# Designing a nanobody against a SelT/selW/selH selenoprotein

The target, a SelT/selW/selH selenoprotein from Alphaproteobacteria, or possibly one domain of it: MSEVTIVYCRPCGYEKRAKEAAAALREQLALESDLVPGRGGIFEVRIGDRIVASRSKGHFPSPDEIVAAVAAARH

The starting binder, a nanobody: QVQLQESGGGLVQAGGSLRLSCAASGNVSSILYMGWYRQAPGKEREFVAGIVRDYTNYADSVKGRFTISRDNAKNTVYLQMNSLKPEDTAVYYCAALLPYSSETYWGQGTQVTVSS

Predicted structure:
């Protein structure tokens, strides 16, 4: 069971971004991620039920932003 | 293996400033993430500021007052703390993460005390 979940809009074409985020977390933090398809423009990085990074107003968090957010939340 | 050493803590009056340093030694060439955390007596440790490459992030309680920076040549991260408040009183810890490692490296901590 992975510590991180990445929920992403599959019909919007966000799967590549989700995979890039998962790869950055594996490479930089040694964390596995569950990739969960969704819809409605969603792109969220969660630890448990807590959203630590997300797409907002068309802006996607970069891999570095995602790594920083997850690292901060894991303390 | 990485060792972290914080310095720069002390006693300061409210409204004052301090600059913390965290020097990394050992196998440091691949450190990507460094961050500052703090723990007040009787409270849980909380995130203060972090840096990944050029990206920085801050806890809401310190935004606009604290600045994290890094000197890669010296493998040192800094926390400039301005407009200090009594609620900033805590032991401040430096943390580092290396690629492909689940282990977080922590310093011993440096005490910051802000008096009114």
């Amino acid at each position: 069971m992975s510590e991180v979940t990445i929920v992403y809009c599959r019909p919007c074409g966000y799967e590549k971004r989700a995979k890039e985020a998962a790869a950055a977390l594996r490479e930089q933090l040694a964390l596995e991620s569950d990739l969960v398809p969704g819809r409605g423009g969603i792109f969220e990085v969660r630890i448990g039920d807590r959203i630590v990074a997300s797409r907002s107003k068309g802006h996607f968090p970069s891999p570095d932003e995602i790594v920083a957010a997850v690292a901060a939340a894991r303390h | 293996q990485v060792q972290l050493q914080e310095s720069g803590g002390g006693l300061v009056q409210a409204g004052g400033s301090l600059r913390l340093s965290c020097a990394a030694s050992g196998n440091v060439s691949s450190i990507l993430y460094m961050g500052w955390y703090r723990q007040a007596p009787g409270k849980e440790r909380e995130f203060v500021a972090g840096i990944v490459r050029d990206y920085t992030n801050y806890a809401d309680s310190v935004k606009g007052r604290f600045t994290i920076s890094r000197d890669n040549a010296k493998n040192t991260v800094y926390l400039q703390m301005n407009s200090l408040k009594p609620e900033d009183t805590a032991v401040y810890y430096c943390a580092a993460l290396l690629p492909y490692s689940s282990e977080t490296y922590w310093g011993q901590g440096t005490q910051v005390t802000v008096s009114s």

The site spans two helical stretches of the target, Arg26 to Leu29 and Asp64 to Ala72, plus loop residues Ala30 and His75. Nanobody numbering is sequential, and CDR1 to CDR3 are its binding loops. All structures and binding changes here are computed, not measured.

Each trial mutates the working design, initially the starting nanobody. Mutations carry forward only where stated.

## Trial 1: R53H+L98Y+S102D

Does R53H+L98Y+S102D send binding up, down or nowhere?

Prediction: Sharply down. In CDR2, Arg53 forms a salt bridge with target Asp64, while CDR3's Leu98 and Ser102 only graze the target. Histidine, shorter and mostly neutral, probably cannot keep that bridge, but the variant has no reliable pose to confirm this.

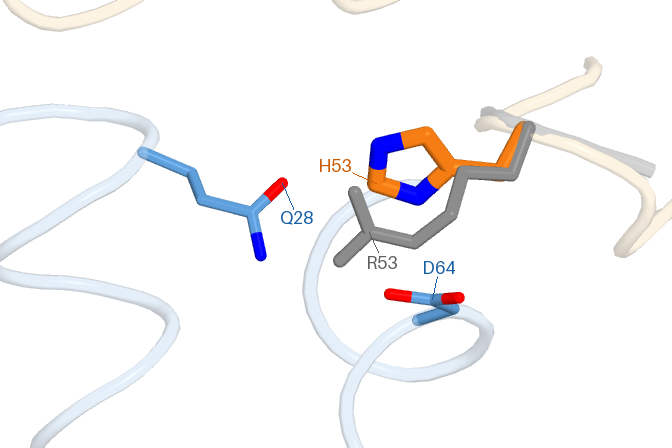
R53H near target Gln28 and Asp64, with the old side chain gray, the new one orange and target residues blue. Here and below, any dashes link polar atoms that lie close in one sampled model; the description keeps to bonds found in a majority of the models.

## Trial 2: L97V

Does L97V strengthen binding?

Prediction: No, it stays about the same. CDR3's Leu97 rests against target Leu29, which the shorter valine only brushes. Binder Leu32 picks up that contact, but Tyr100 loses its backbone hydrogen bond to target Glu27. Gains and losses may cancel, and Leu97 stays.

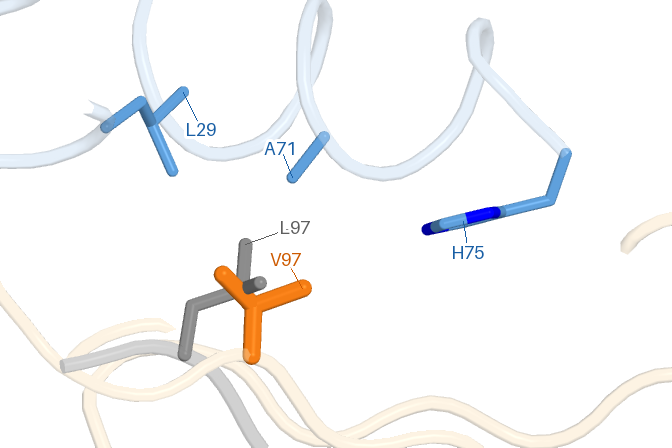
L97V with target Leu29, Ala71 and His75.

## Trial 3: Y33H+Y100F+S102N

Is Y33H+Y100F+S102N beneficial for engaging the target?

Prediction: No, it is highly detrimental. CDR1's Tyr33 normally covers target Ala71, and CDR3's Tyr100 lies against target Glu27. A polar histidine may suit alanine's methyl group poorly, though no dependable pose emerges and the mutations cannot be separated.

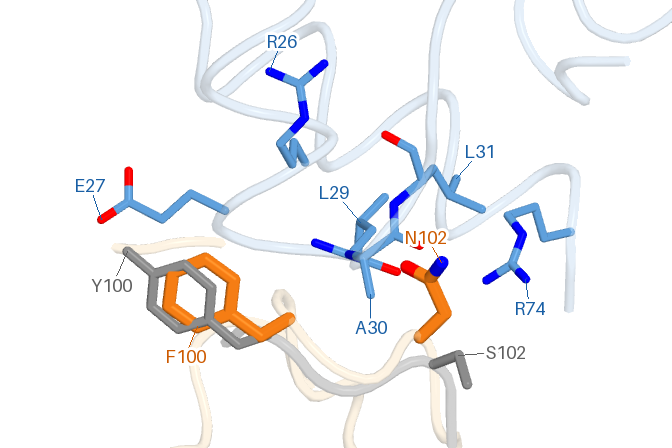
Y100F and S102N laid onto the working design's pose, near target Glu27, Leu29 and Ala30.

## Trial 4: Y33W+N57T+L97I

Does Y33W+N57T+L97I weaken the interaction?

Prediction: Yes, it does. Binder Tyr33, Asn57 and Leu97 sit against target Ala71, Ala68 and Leu29, respectively. A larger ring or branching next to the backbone could disturb this fit, but the new contacts are uncertain.

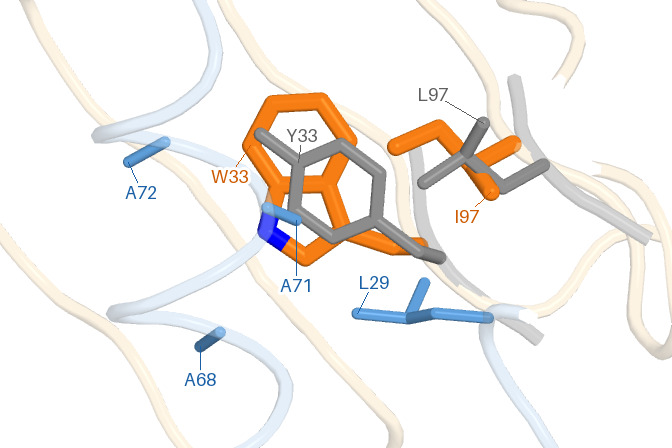
Y33W and L97I with target Leu29, Ala68, Ala71 and Ala72.

## Trial 5: S101N

What does S101N do to binding?

Prediction: It impairs binding. CDR3's Ser101 only skims target Leu29 and Ala30, and the variant cannot be placed reliably. Such light contact does not explain the loss.

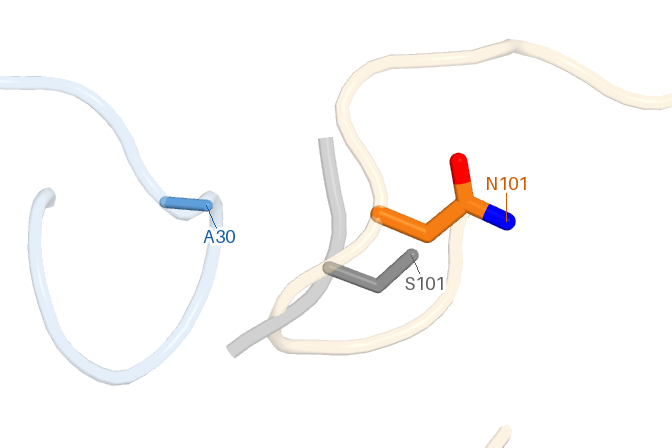
S101N beside target Ala30.

## Trial 6: R53K+L98I+Y100I

Does R53K+L98I+Y100I give the target a stronger partner?

Prediction: No, a much weaker one, with no trustworthy pose. Lysine keeps the charge facing target Asp64 but lacks arginine's forked hydrogen-bonding group. Isoleucine also replaces the binder's ring beside target Glu27, so the cause is unresolved.

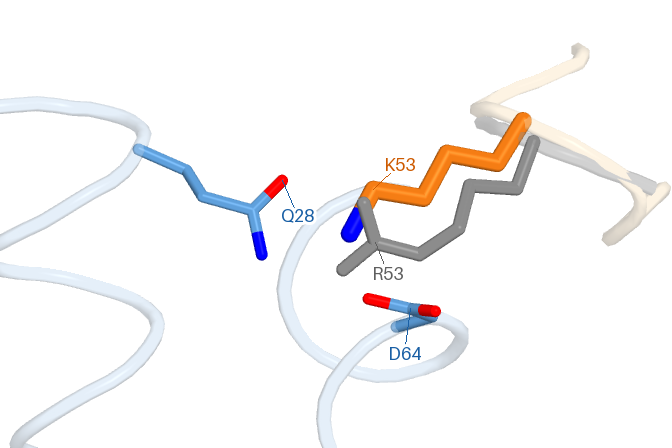
R53K with target Gln28 and Asp64.

## Trial 7: S101P

With S101P, is binding up, down or flat?

Prediction: Far down. Serine's slight contact with target Leu29 and Ala30 gives way to an uncertain pose. Proline restricts the backbone and asparagine also fared poorly here, so this position may influence CDR3's shape.

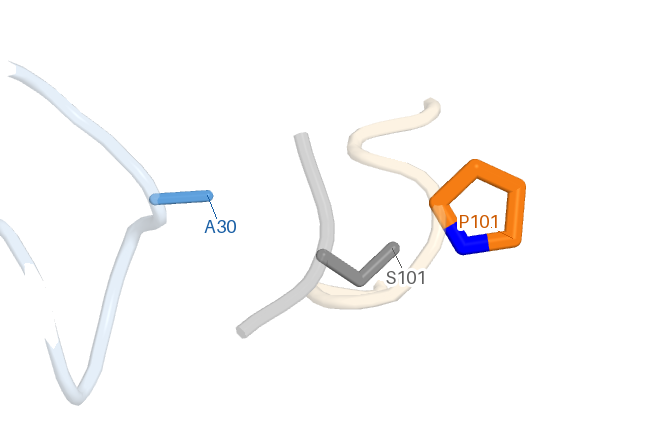
S101P beside target Ala30.

## Trial 8: L32Y+Y55K+N57I

Does L32Y+Y55K+N57I strengthen binding?

Prediction: No, binding gets much weaker. CDR1's Leu32 meets target Gln28, while CDR2's Tyr55 spreads across target Asp64, Glu65 and Ala68. Lysine complements those acids in charge but lacks a broad ring. With no reliable pose, any of the mutations could be responsible.

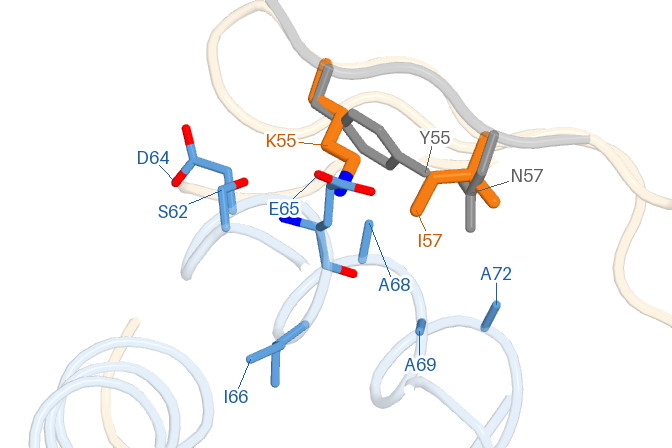
Y55K and N57I laid onto the working design's pose, near target Asp64, Glu65 and Ala68.

## Trial 9: Y33F

Can Y33F be regarded as beneficial?

Prediction: No, it is strongly detrimental. Removing just the hydroxyl from the ring over target Ala71 leaves no convincing pose. Tyrosine itself seems to matter, although its packing contact does not explain why.

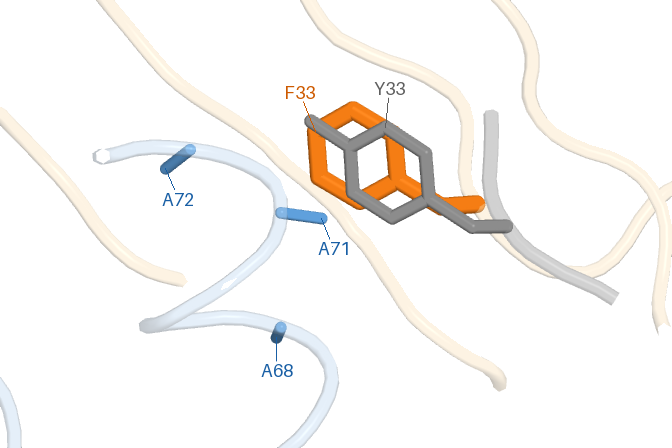
Y33F with target Ala68, Ala71 and Ala72.

## Trial 10: N57D

Does N57D weaken the interaction?

Prediction: Yes, severely. CDR2's Asn57 touches target Ala68. Aspartate is similar in size, but its charge probably suits this nonpolar patch poorly, especially with target Asp64 and Glu65 nearby. The variant's pose is uncertain.

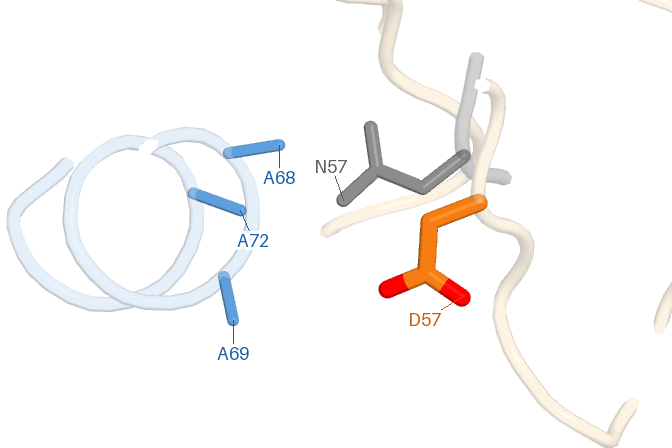
N57D with target Ala68, Ala69 and Ala72.

## Trial 11: L98F

How does L98F affect binding?

Prediction: It impairs binding. Like leucine, phenylalanine only grazes target Gln28. Binder Arg53 gains a hydrogen bond to that glutamine, but Val52 loses contact with target Asp64, and Leu97 with target Leu29. The effect appears indirect.

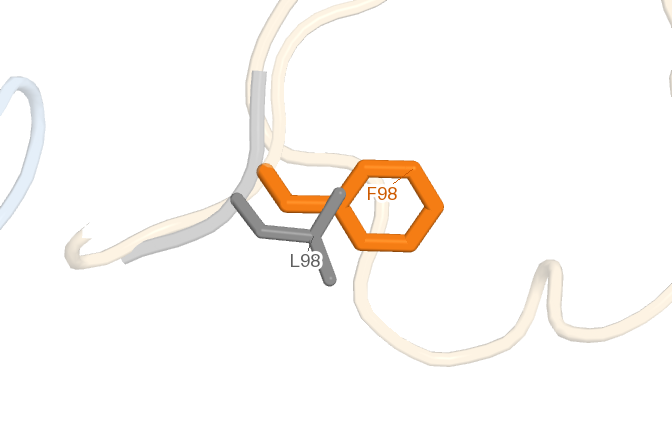
L98F, with no target residue close enough to draw.

## Trial 12: V52R

Does V52R make the nanobody a stronger partner?

Prediction: No, a far weaker one. CDR2's Val52 nestles against target Asp64 and Ala68. Arginine could in principle pair with the acid, but no credible pose results, suggesting that this spot needs something compact.

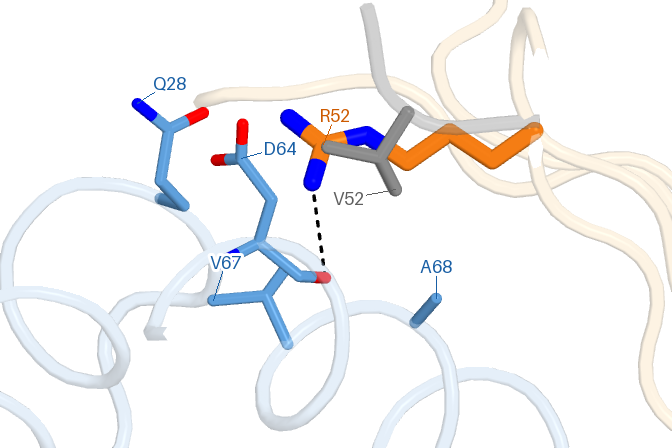
V52R with target Asp64, Val67 and Ala68.

## Trial 13: Y55I+L97K+Y100N

Does Y55I+L97K+Y100N move binding up, down or not at all?

Prediction: Down. The binder gives up rings against target Glu65 and Glu27 and puts a charge where it met the hydrophobic target Leu29. Each could be costly, but the pose is too doubtful to tell.

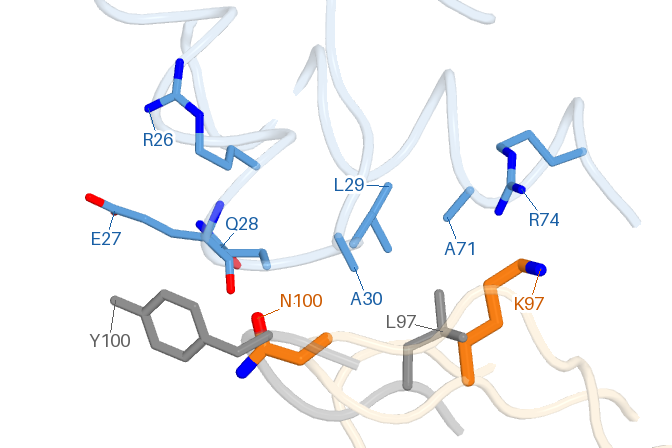
Y100N and L97K with target Glu27, Leu29 and Ala71.

## Trial 14: L32S+P99R+S101N

Does L32S+P99R+S101N strengthen binding?

Prediction: Yes, it does, and this becomes the working design. Ser32 keeps leucine's contact with target Gln28 and adds a hydrogen bond to its backbone. CDR3's Arg99 lies against target Glu27 and Gln28, which proline only brushed. Asn101 remains peripheral.

Elsewhere, binder Val52 reaches target Val67, Leu97 reaches target Ala71, and Ser102's backbone hydrogen-bonds to target Arg74, while Tyr100 lets go of target Glu27. No single mutation can take the credit, and S101N was unfavorable alone.

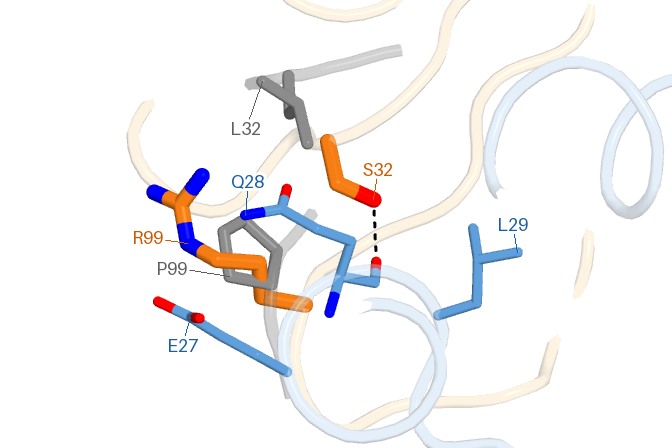
P99R and L32S with target Glu27, Gln28 and Leu29.

## Trial 15: V52R+L98T+T104D

Is V52R+L98T+T104D beneficial for engaging the target?

Prediction: No, it is very detrimental, leaving no dependable pose. Binder Val52 now sits against target Asp64, Val67 and Ala68, and CDR3's Thr104 against target His75. V52R was damaging alone and may suffice to explain this.

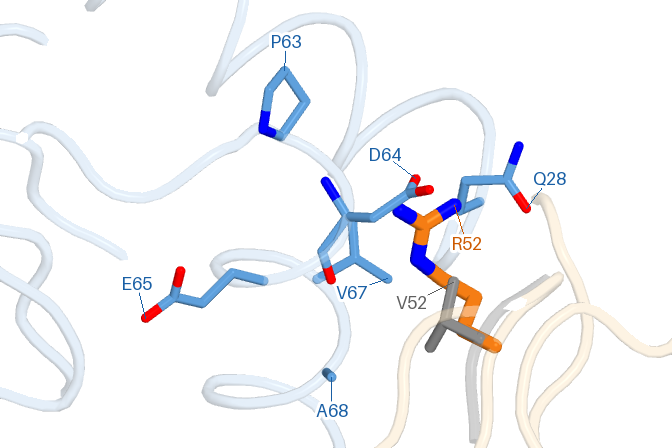
V52R laid onto the working design's pose, near target Asp64, Val67 and Ala68.

## Trial 16: N57L

Does N57L weaken the interaction?

Prediction: No, it tightens, and Leu57 joins the working design. Asn57 has only been skimming target Ala68, Ala69 and Ala72. Leucine settles onto Ala68, and binder Arg53 adds packing against target Asp64. A hydrocarbon side chain plausibly suits these methyl groups better than an amide or the aspartate tried earlier.

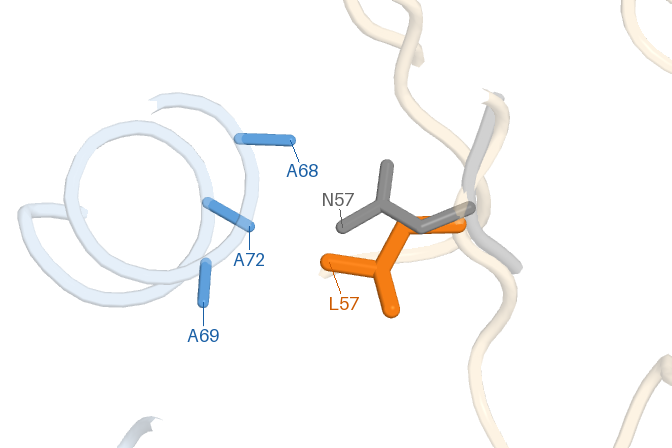
N57L with target Ala68, Ala69 and Ala72.

## Trial 17: Y33L

What does Y33L do to binding?

Prediction: It greatly impairs binding. Leucine replaces the ring over target Ala71, and no reliable pose remains. Since phenylalanine also fared badly, hydrophobicity alone seems insufficient here.

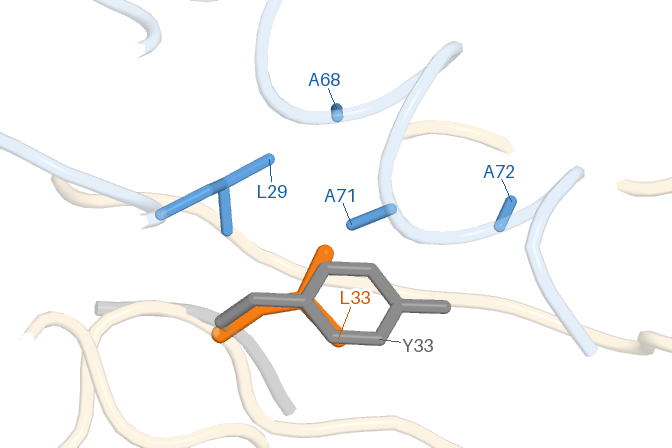
Y33L with target Leu29, Ala68, Ala71 and Ala72.

## Trial 18: L98K

Does L98K give the target a stronger partner?

Prediction: No, a weaker one. Leucine grazes target Gln28 and Leu29, and lysine only the former. Binder Arg99 gains a salt bridge and Tyr100 a backbone hydrogen bond, both with target Glu27, while framework Tyr37 loses its hydrogen bond to target Ala72. These contacts do not readily explain the decline; Leu98 may help shape the loop.

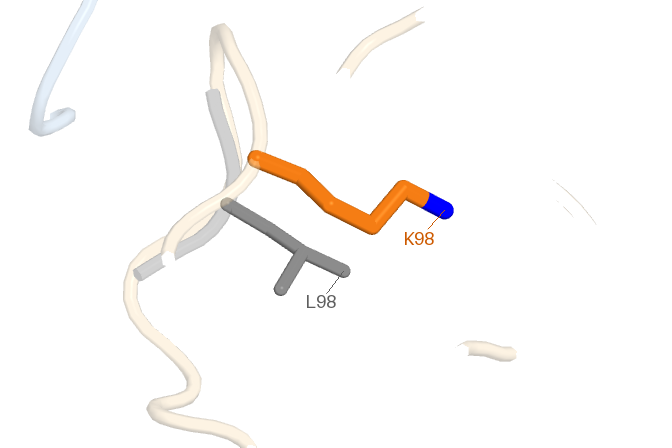
L98K, with no target residue near enough to draw.

## Trial 19: L97V

Is binding up, down or flat with L97V on the present working design?

Prediction: Up, and Val97 is kept. Valine gives up leucine's contact with target Ala71 but holds on to target Leu29. Binder Arg99 and Tyr100 settle against target Glu27, and Tyr100 recovers its backbone hydrogen bond, though Tyr37 loses its bond to target Ala72. This mutation was neutral in trial 2, so its value appears to depend on the intervening changes.

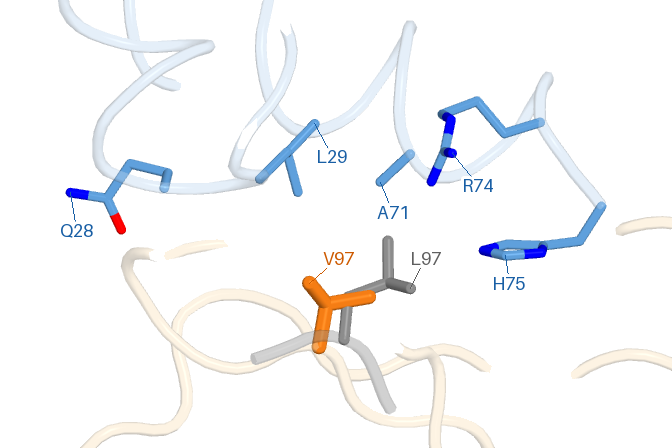
L97V with target Leu29, Ala71 and His75.

## What the target wants

The best design carries L32S+N57L+L97V+P99R+S101N. It has a confidently modelled interface and is predicted to bind far better than the start.

Its sequence: QVQLQESGGGLVQAGGSLRLSCAASGNVSSISYMGWYRQAPGKEREFVAGIVRDYTLYADSVKGRFTISRDNAKNTVYLQMNSLKPEDTAVYYCAAVLRYNSETYWGQGTQVTVSS

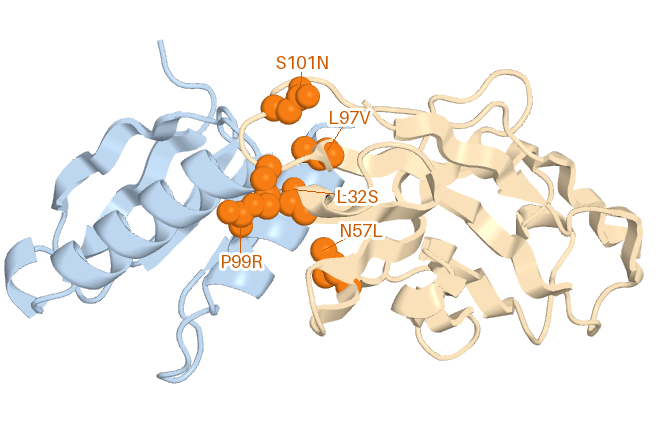
The final complex, with the target pale blue, the binder pale orange and side chains that differ from the start as orange spheres.

Along the target's alanine-rich helix, the predictions favor binder Tyr33 over Ala71, compact Val52 against Val67 and Ala68, and nonpolar Leu57 on Ala68 and Ala69. Binder Arg53 and Tyr55 meet the helix's acidic end, though neither was tested alone.

On the target's Glu27 to Leu29 stretch, the favored design uses a small hydrogen-bonding Ser32, a short hydrophobic Val97, and the long Arg99 and aromatic Tyr100. Binder Tyr37, Thr104 and Trp106 surround target His75, and Phe47 covers target Ala72.

The predictions argue against replacing binder Tyr33 or Leu98, and against arginine at 52, aspartate at 57 or proline at 101. Even positions with little direct contact can matter, and a neutral mutation can become useful once others are in place.